# Designing a minibinder for a DUF211 domain-containing protein

Our target is a DUF211 domain-containing protein from Actinomycetes.

Here is its sequence: MPVRRLVLDIDKTVNEPDLIYLASVIEAVPGVKAVNIAVTEIDIETVGTNVTVEGDAIDVQALTRAVEKTGAVVHSIDEVVAGAYILENKPRSR

And here is our starting minibinder: GITVKEVERMVKDELRSNTGEIARVRFEVAPDEDPKAWANVGRTLASLEIRALRKEGILYEIEKVEIVEEGGASYVVVEARRLPQ

This is the structural model for those sequences.
């Protein structure tokens, strides 16, 4: 089942990983074409982020592993957009 | 090697069952994994659970997160101190 979009709640320590590095690691995952990271919560020792990942046939296991190797934690997956389509014939003019 | 889910469970169980002043979680880091990354995972998971427990009226502060080398293996140790109500 090809995953096209994920929204994740990713938590990390205040200091590491930095957001640009985290975005670069996520962008490198097979199937990922775009990454957005927005900070949603700041606590004394942690930062919570909302991460949107878009692409084609995103490798979700590889994504999770890549995030964890930075020391960040995938707290939850809050949205999944998946689907496949087969483009066999194009409708004429429309 | 140990997984984030296993560490999360260790943290939840220890902080929720602890009757003493110090809750302590200790786990081994596989030789091919980065102990610093796992220390950050441990700190994050403990901090999240402490926040959840605060909403229930149970107070902790993380006292330390450290990497310990013992017998050729690396371990992460997370300690949290229970605060009086």
């Amino acid at each position: 089942m090809p995953v096209r979009r994920l929204v994740l709640d990713i938590d990390k320590t205040v200091n590491e990983p930095d957001l640009i590095y985290l975005a670069s690691v996520i962008e490198a995952v097979p199937g990922v074409k775009a990454v957005n990271i927005a900070v949603t919560e700041i606590d004394i020792e942690t930062v919570g982020t909302n991460v949107t990942v878009e692409g084609d046939a995103i490798d979700v296991q590889a994504l999770t592993r890549a995030v964890e190797k930075t020391g960040a934690v995938v707290h939850s997956i809050d949205e999944v957009v998946a689907g496949a389509y087969i483009l066999e014939n194009k409708p004429r003019s429309r | 090697g140990i997984t984030v889910k296993e560490v999360e469970r260790m943290v939840k169980d220890e902080l929720r069952s602890n009757t003493g002043e110090i809750a302590r979680v200790r786990f081994e880091v596989a030789p091919d994994e980065d102990p610093k990354a796992w220390a950050n995972v441990g700190r994050t998971l403990a901090s999240l659970e402490i926040r959840a427990l605060r909403k229930e009226g149970i107070l902790y502060e993380i006292e330390k997160v450290e990497i310990v080398e013992e017998g050729g293996a690396s371990y992460v140790v997370v300690e949290a101190r229970r605060l009086p109500q």

Every structure and every effect on binding that I describe comes from a prediction model, not a laboratory test.

## 1. Positions 2 and 37

We begin with valine in place of the binder's Ile2 and arginine in place of Ala37. Ile2, in a loop, has no lasting target contact, while Ala37, on helix 2, grazes the target's Lys69, Thr70 and Gly71.

The predicted interaction suffers badly, and no reliable complex emerges. Arginine may be too bulky here, though we cannot separate the mutations. The starting design remains our parent sequence.

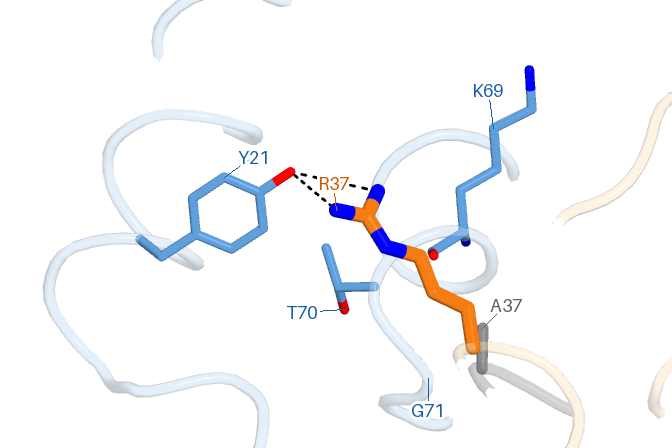
Arginine in place of Ala37 near target Lys69, Thr70 and Gly71, with the old side chain gray, the new one orange and target residues blue. These views use one predicted model apiece and draw its polar contacts as dashes; the description keeps to bonds found in a majority of the models.

## 2. Positions 4 and 48

Next come asparagine in place of Val4 and arginine in place of Leu48. Val4, on helix 1, rests against target Glu68 and Val73; Leu48, on helix 2, meets target Asp11.

Per the model, the pair probably leaves recognition intact, and the parent sequence stays. Arg48 forms a salt bridge with Asp11 and a hydrogen bond to target His75, while Asn4 loses Val73. Gain and loss may cancel.

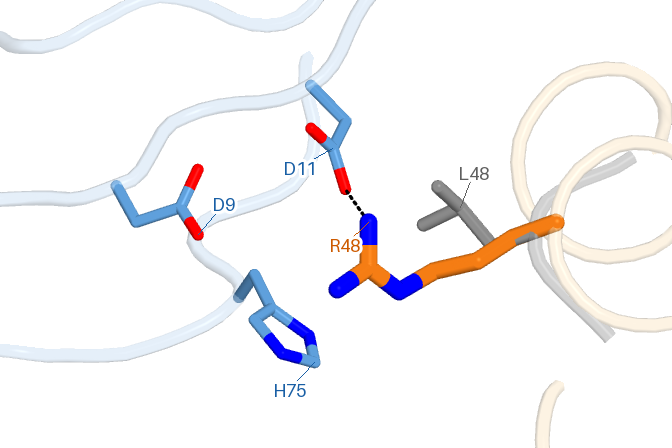
Arginine in place of Leu48, with target Asp9, Asp11 and His75.

## 3. Position 48

Now take proline in place of Leu48, the neighbor of target Asp11.

The modelled interface is plausibly far less stable, with no convincing placement of the binder. Proline cannot donate a backbone hydrogen bond, so it probably disrupts helix 2.

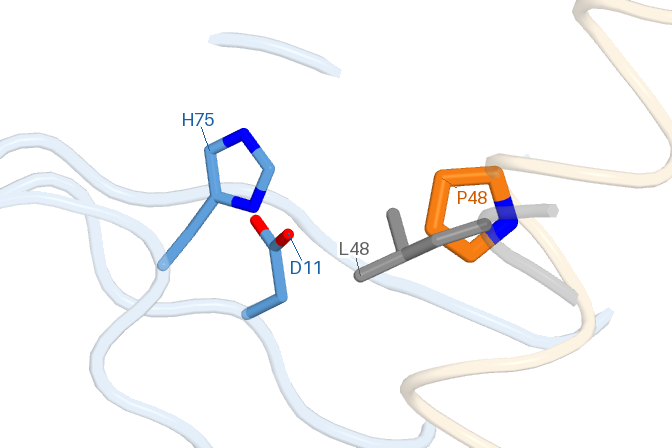
Proline in place of Leu48, with target Asp11 and His75.

## 4. Position 48

What about histidine in place of Leu48, against that same aspartate?

The prediction puts this design about on par with the parent sequence, which we keep. His48 still touches target Asp11 and adds a hydrogen bond, perhaps just repaying the cost of taking polar groups out of water.

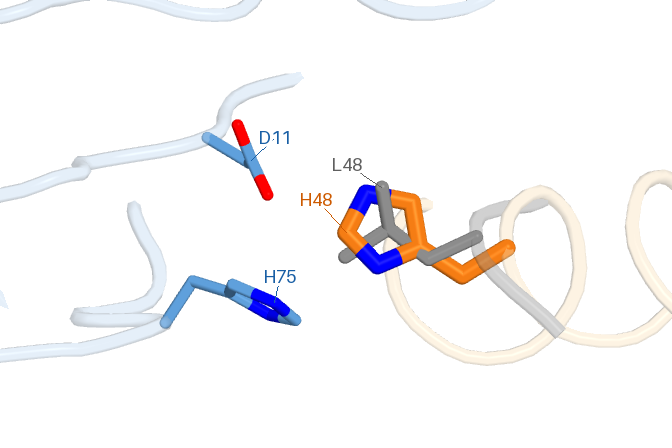
Histidine in place of Leu48, with target Asp11 and His75.

## 5. Positions 4 and 48

Here we have arginine in place of Val4, which touches target Glu68 and Val73, and asparagine in place of Leu48, which touches target Asp11.

The computed interaction suffers. Yet Arg4 keeps both neighbors and Asn48 hydrogen-bonds to Asp11, so the contacts do not explain the decline.

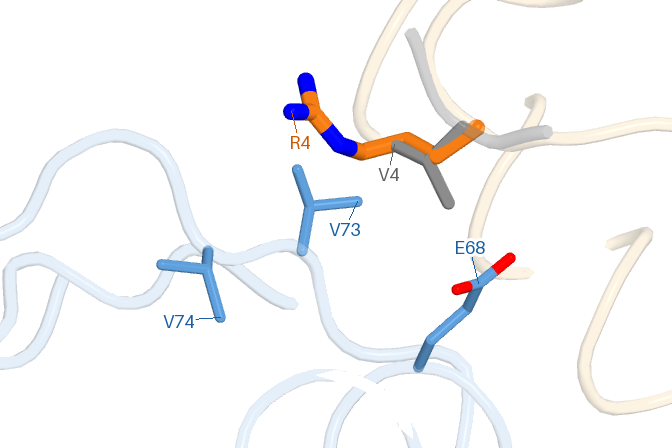
Arginine in place of Val4, with target Glu68, Val73 and Val74.

## 6. Positions 44 and 54

On helix 2, consider tyrosine in place of Thr44 and lysine in place of Arg54. Thr44 sits among target Asp11, Lys12 and Val73 and hydrogen-bonds to the backbone of Thr13. Arg54 only brushes target Asp43.

Per the model, these mutations probably impair recognition severely, and no dependable binding mode appears. I suspect the ring cannot fit threonine's space, but the lysine could also contribute.

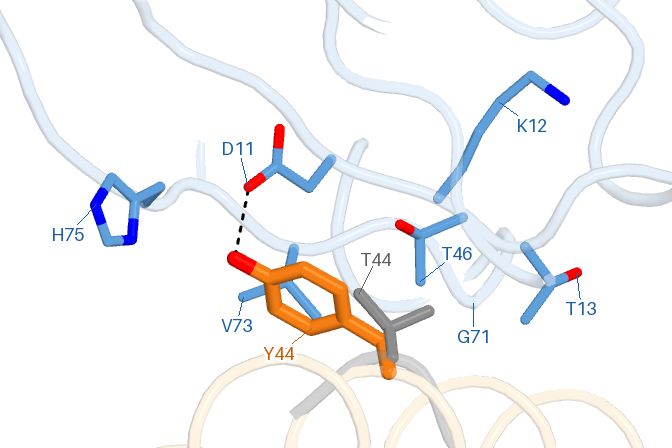
Tyrosine in place of Thr44, with target Asp11, Lys12, Thr13 and Val73.

## 7. Positions 45 and 48

This design has valine in place of Leu45 and isoleucine in place of Leu48. These helix 2 leucines lie against target Val73 and Asp11, respectively.

The predicted interface is plausibly less stable. Ile48 retains Asp11, but Val45 hardly reaches Val73. Both newcomers also branch close to the backbone, which may suit a helix less well.

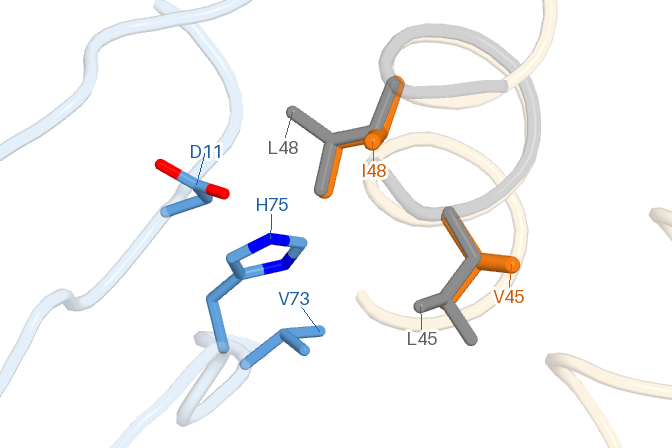
Valine in place of Leu45 and isoleucine in place of Leu48, with target Asp11 and Val73.

## 8. Position 47

Next is methionine in place of Ser47, a helix 2 residue that skims target Glu45 and Thr46.

We expect a poorer binder than the parent sequence. Met47 leans on Glu45, and binder Arg51 now reaches target Asp43. These added contacts leave the result unexplained.

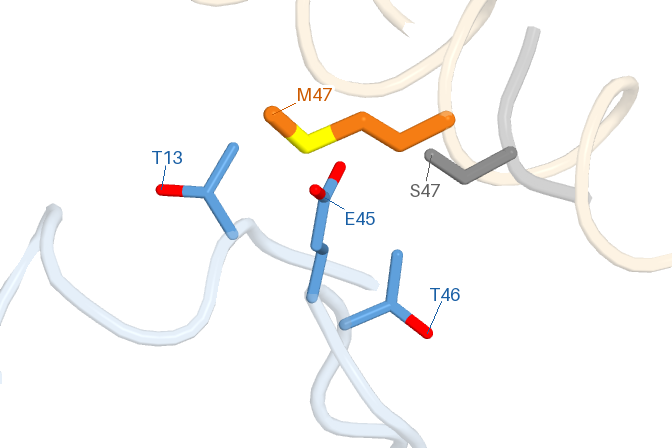
Methionine in place of Ser47, with target Thr13, Glu45 and Thr46.

## 9. Positions 40 and 44

Now we have histidine in place of Asn40 and isoleucine in place of Thr44. Asn40, on helix 2, touches target Thr13 and Gly71 and hydrogen-bonds to Glu16. Thr44, remember, bonds to the target's Thr13 backbone amid Asp11, Lys12 and Val73.

The predicted interaction benefits greatly, and this becomes the parent sequence. His40 keeps asparagine's contacts and fits more closely against Glu16. Ile44 gives up the backbone bond but nestles against target Asp11, Lys12, Thr13, Thr46 and Val73. It plausibly covers the nonpolar parts of these strand residues better, though this design alone cannot divide the credit.

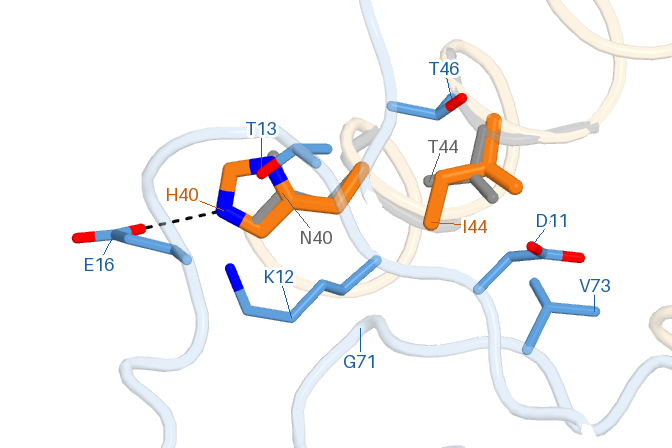
Histidine in place of Asn40 and isoleucine in place of Thr44, with target Thr13, Glu16, Thr46 and Val73.

## 10. Positions 40 and 45

From there, take threonine in place of His40, which meets target Thr13, Glu16 and Gly71, and phenylalanine in place of Leu45, now only grazing target Val73.

Per the model, recognition is probably much impaired. Phe45 reaches Val73, but Thr40 loses Thr13 and the Glu16 hydrogen bond. Binder Ile44 also loses target Thr46, and Leu48 loses target Asp11, suggesting a shifted helix.

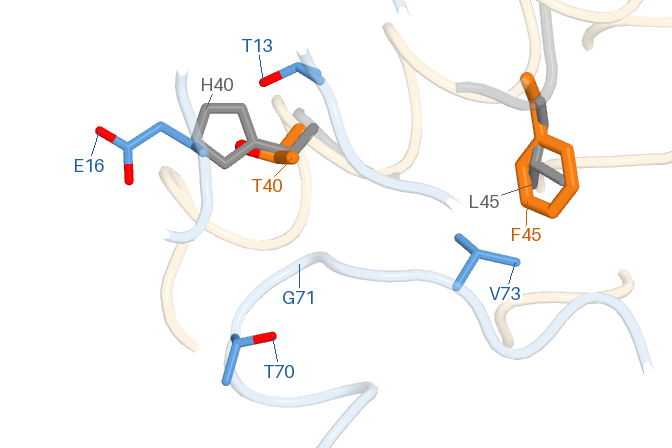
Threonine in place of His40 and phenylalanine in place of Leu45, with target Thr13, Glu16 and Val73.

## 11. Position 51

Farther along helix 2 comes histidine in place of Arg51, which forms a salt bridge with target Glu41.

The modelled interface is plausibly less stable. The bridge disappears, and His51 scarcely reaches target Asp43. This acidic patch probably prefers a long, positive side chain.

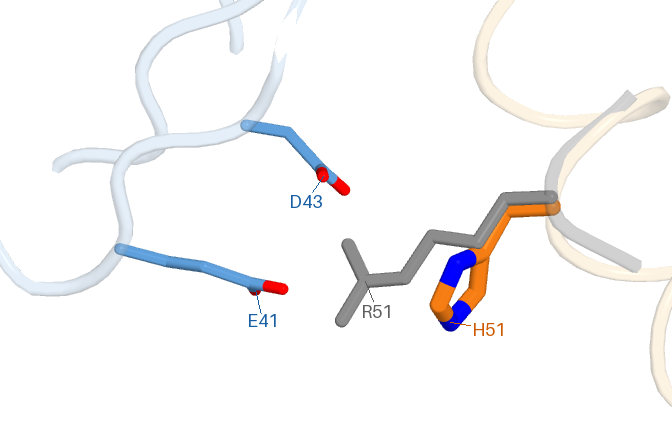
Histidine in place of Arg51, with target Glu41 and Asp43.

## 12. Positions 4 and 37

Consider aspartate in place of Val4, now resting on target Glu68, and isoleucine in place of Ala37, which lightly touches target Glu68 through Gly71.

The prediction is a far poorer binder than the parent sequence. Ile37 settles against Lys69, Thr70 and Gly71, but Asp4 puts a negative charge beside Glu68. Repulsion is a reasonable guess, as is crowding at position 37.

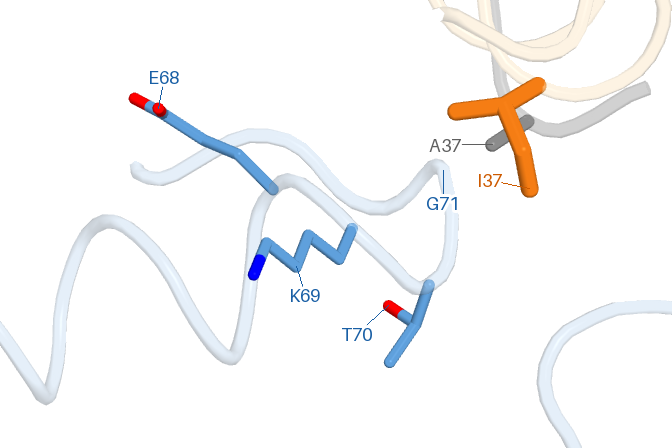
Isoleucine in place of Ala37, with target Glu68, Lys69, Thr70 and Gly71.

## 13. Position 47

Here is asparagine in place of Ser47, which now lies against target Glu45.

The computed interaction suffers. Asn47 hydrogen-bonds to Glu45 and touches target Thr46, while binder Ile44 loses Thr46. Together with methionine, this suggests that position 47 is best kept small.

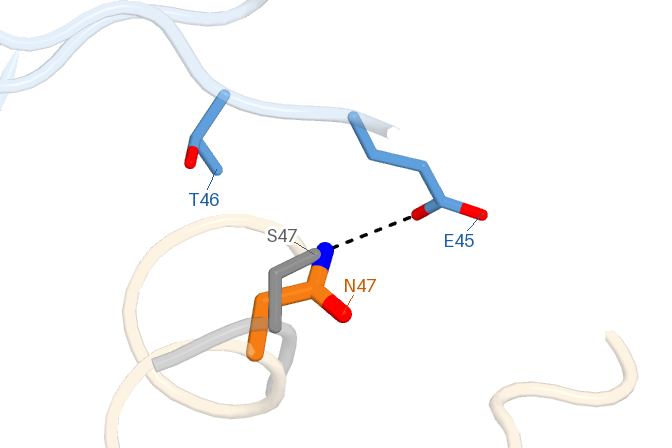
Asparagine in place of Ser47, with target Glu45 and Thr46.

## 14. Positions 40 and 48

Next come asparagine in place of His40, the neighbor of target Thr13, Glu16 and Gly71, and histidine in place of Leu48, beside target Asp11.

Per the model, the pair probably enhances recognition, and both mutations enter the parent sequence. Asn40 keeps the Glu16 hydrogen bond and His48 adds one to Asp11, which may help. Binder Arg43 regains target Thr13, although Arg51 loses its bridge to target Glu41. We cannot credit either mutation alone. But notice that only Ile44 distinguishes this from design 4, which supports isoleucine's contribution.

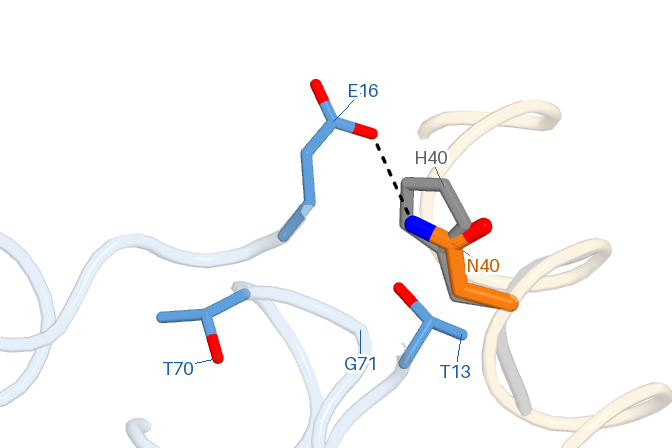
Asparagine in place of His40, with target Thr13, Glu16 and Gly71.

## 15. Position 41

Now take isoleucine in place of Val41, which sits on helix 2 against target Gly71 and Val73.

The predicted interface is plausibly more stable, so we carry this mutation forward. Ile41 keeps both neighbors and also reaches target Glu68. Its extra carbon probably fills a little spare room.

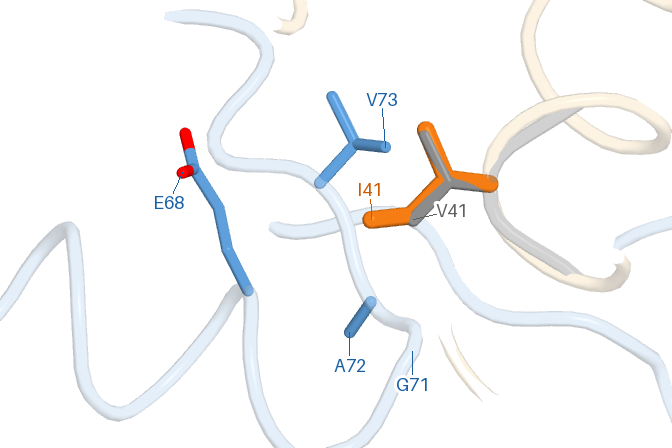
Isoleucine in place of Val41, with target Glu68, Gly71 and Val73.

## 16. Position 44

What about alanine in place of Ile44, surrounded by target Asp11, Lys12, Thr13, Thr46 and Val73?

We expect a far poorer binder than the parent sequence. Ala44 merely grazes Thr46 and Val73. Binder Leu45 and His48 find new contacts, but these apparently cannot make up for the gap.

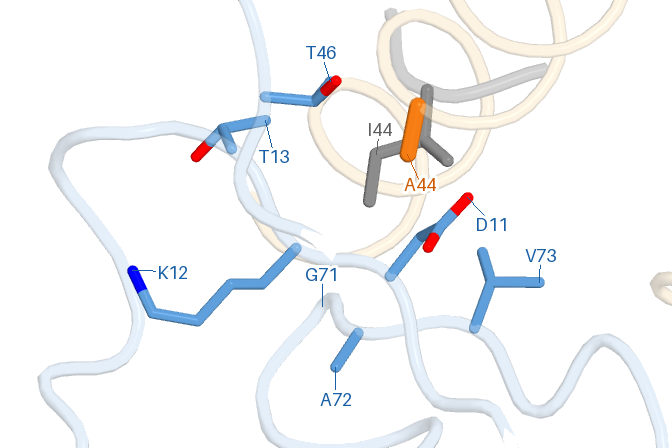
Alanine in place of Ile44, with target Asp11, Thr13, Thr46 and Val73.

## 17. Positions 40 and 45

This design has phenylalanine in place of Asn40, which hydrogen-bonds to target Glu16, and alanine in place of Leu45, which brushes target Val73.

The predicted interaction suffers badly, leaving no trustworthy complex. Phenylalanine cannot supply that hydrogen bond, which is one possible cause; trimming the leucine is another.

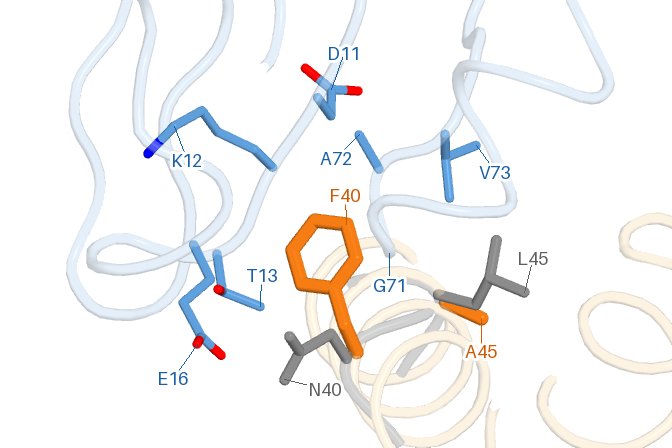
Phenylalanine in place of Asn40 and alanine in place of Leu45, laid onto the parent sequence's pose, with target Thr13, Glu16 and Val73.

## 18. Position 40

Now consider threonine in place of Asn40, which touches target Thr13 and Gly71 and bonds to Glu16.

Per the model, this probably impairs recognition severely. Thr40 keeps those contacts, though binder Ile62, on strand 2, loses target Glu45. The contacts hardly explain so large a drop; threonine's branched shape may sit poorly here.

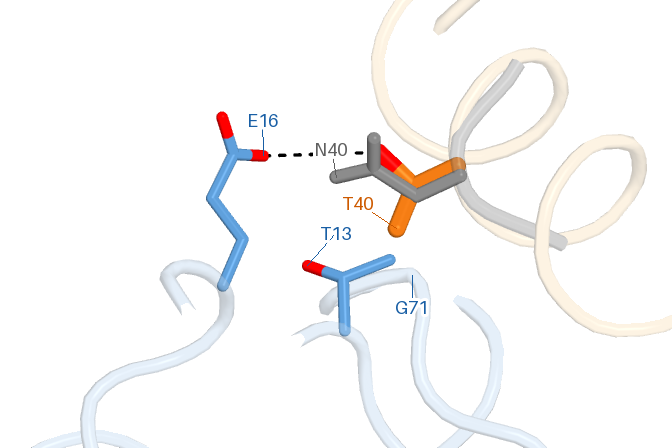
Threonine in place of Asn40, with target Thr13, Glu16 and Gly71.

## What this target wants

Our best is design 15, predicted to bind far better than the start. It carries isoleucine in place of Val41, isoleucine in place of Thr44 and histidine in place of Leu48.

Here is its sequence: GITVKEVERMVKDELRSNTGEIARVRFEVAPDEDPKAWANIGRILASHEIRALRKEGILYEIEKVEIVEEGGASYVVVEARRLPQ

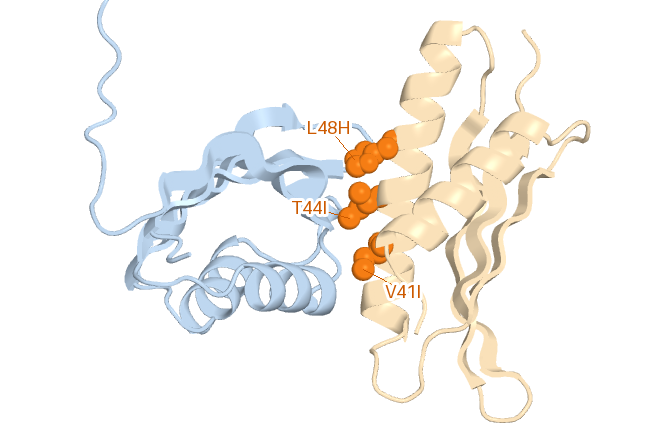
The final complex, with the target pale blue, the binder pale orange and side chains that differ from the start as orange spheres.

The predictions favor an interface carried by binder helix 2, with a nonpolar center: isoleucine at 44 against the target's strands, and isoleucine at 41 against its Glu68, Gly71 and Val73. Around that, they favor polar partners for the target's acids: asparagine or histidine at 40 for Glu16, and arginine at 51 for Glu41 or Asp43. Histidine at 48 suits target Asp11, although alone it only matches leucine. Binder Lys36 and Arg43, never mutated, form salt bridges with target Glu16 and Glu45.

On the binder, the predictions disfavor alanine at 44, threonine at 40, proline at 48 and larger residues at 47. With less certainty, because the mutations come in pairs, they also argue against aromatic bulk at 44, large side chains at 37 and a negative charge at 4.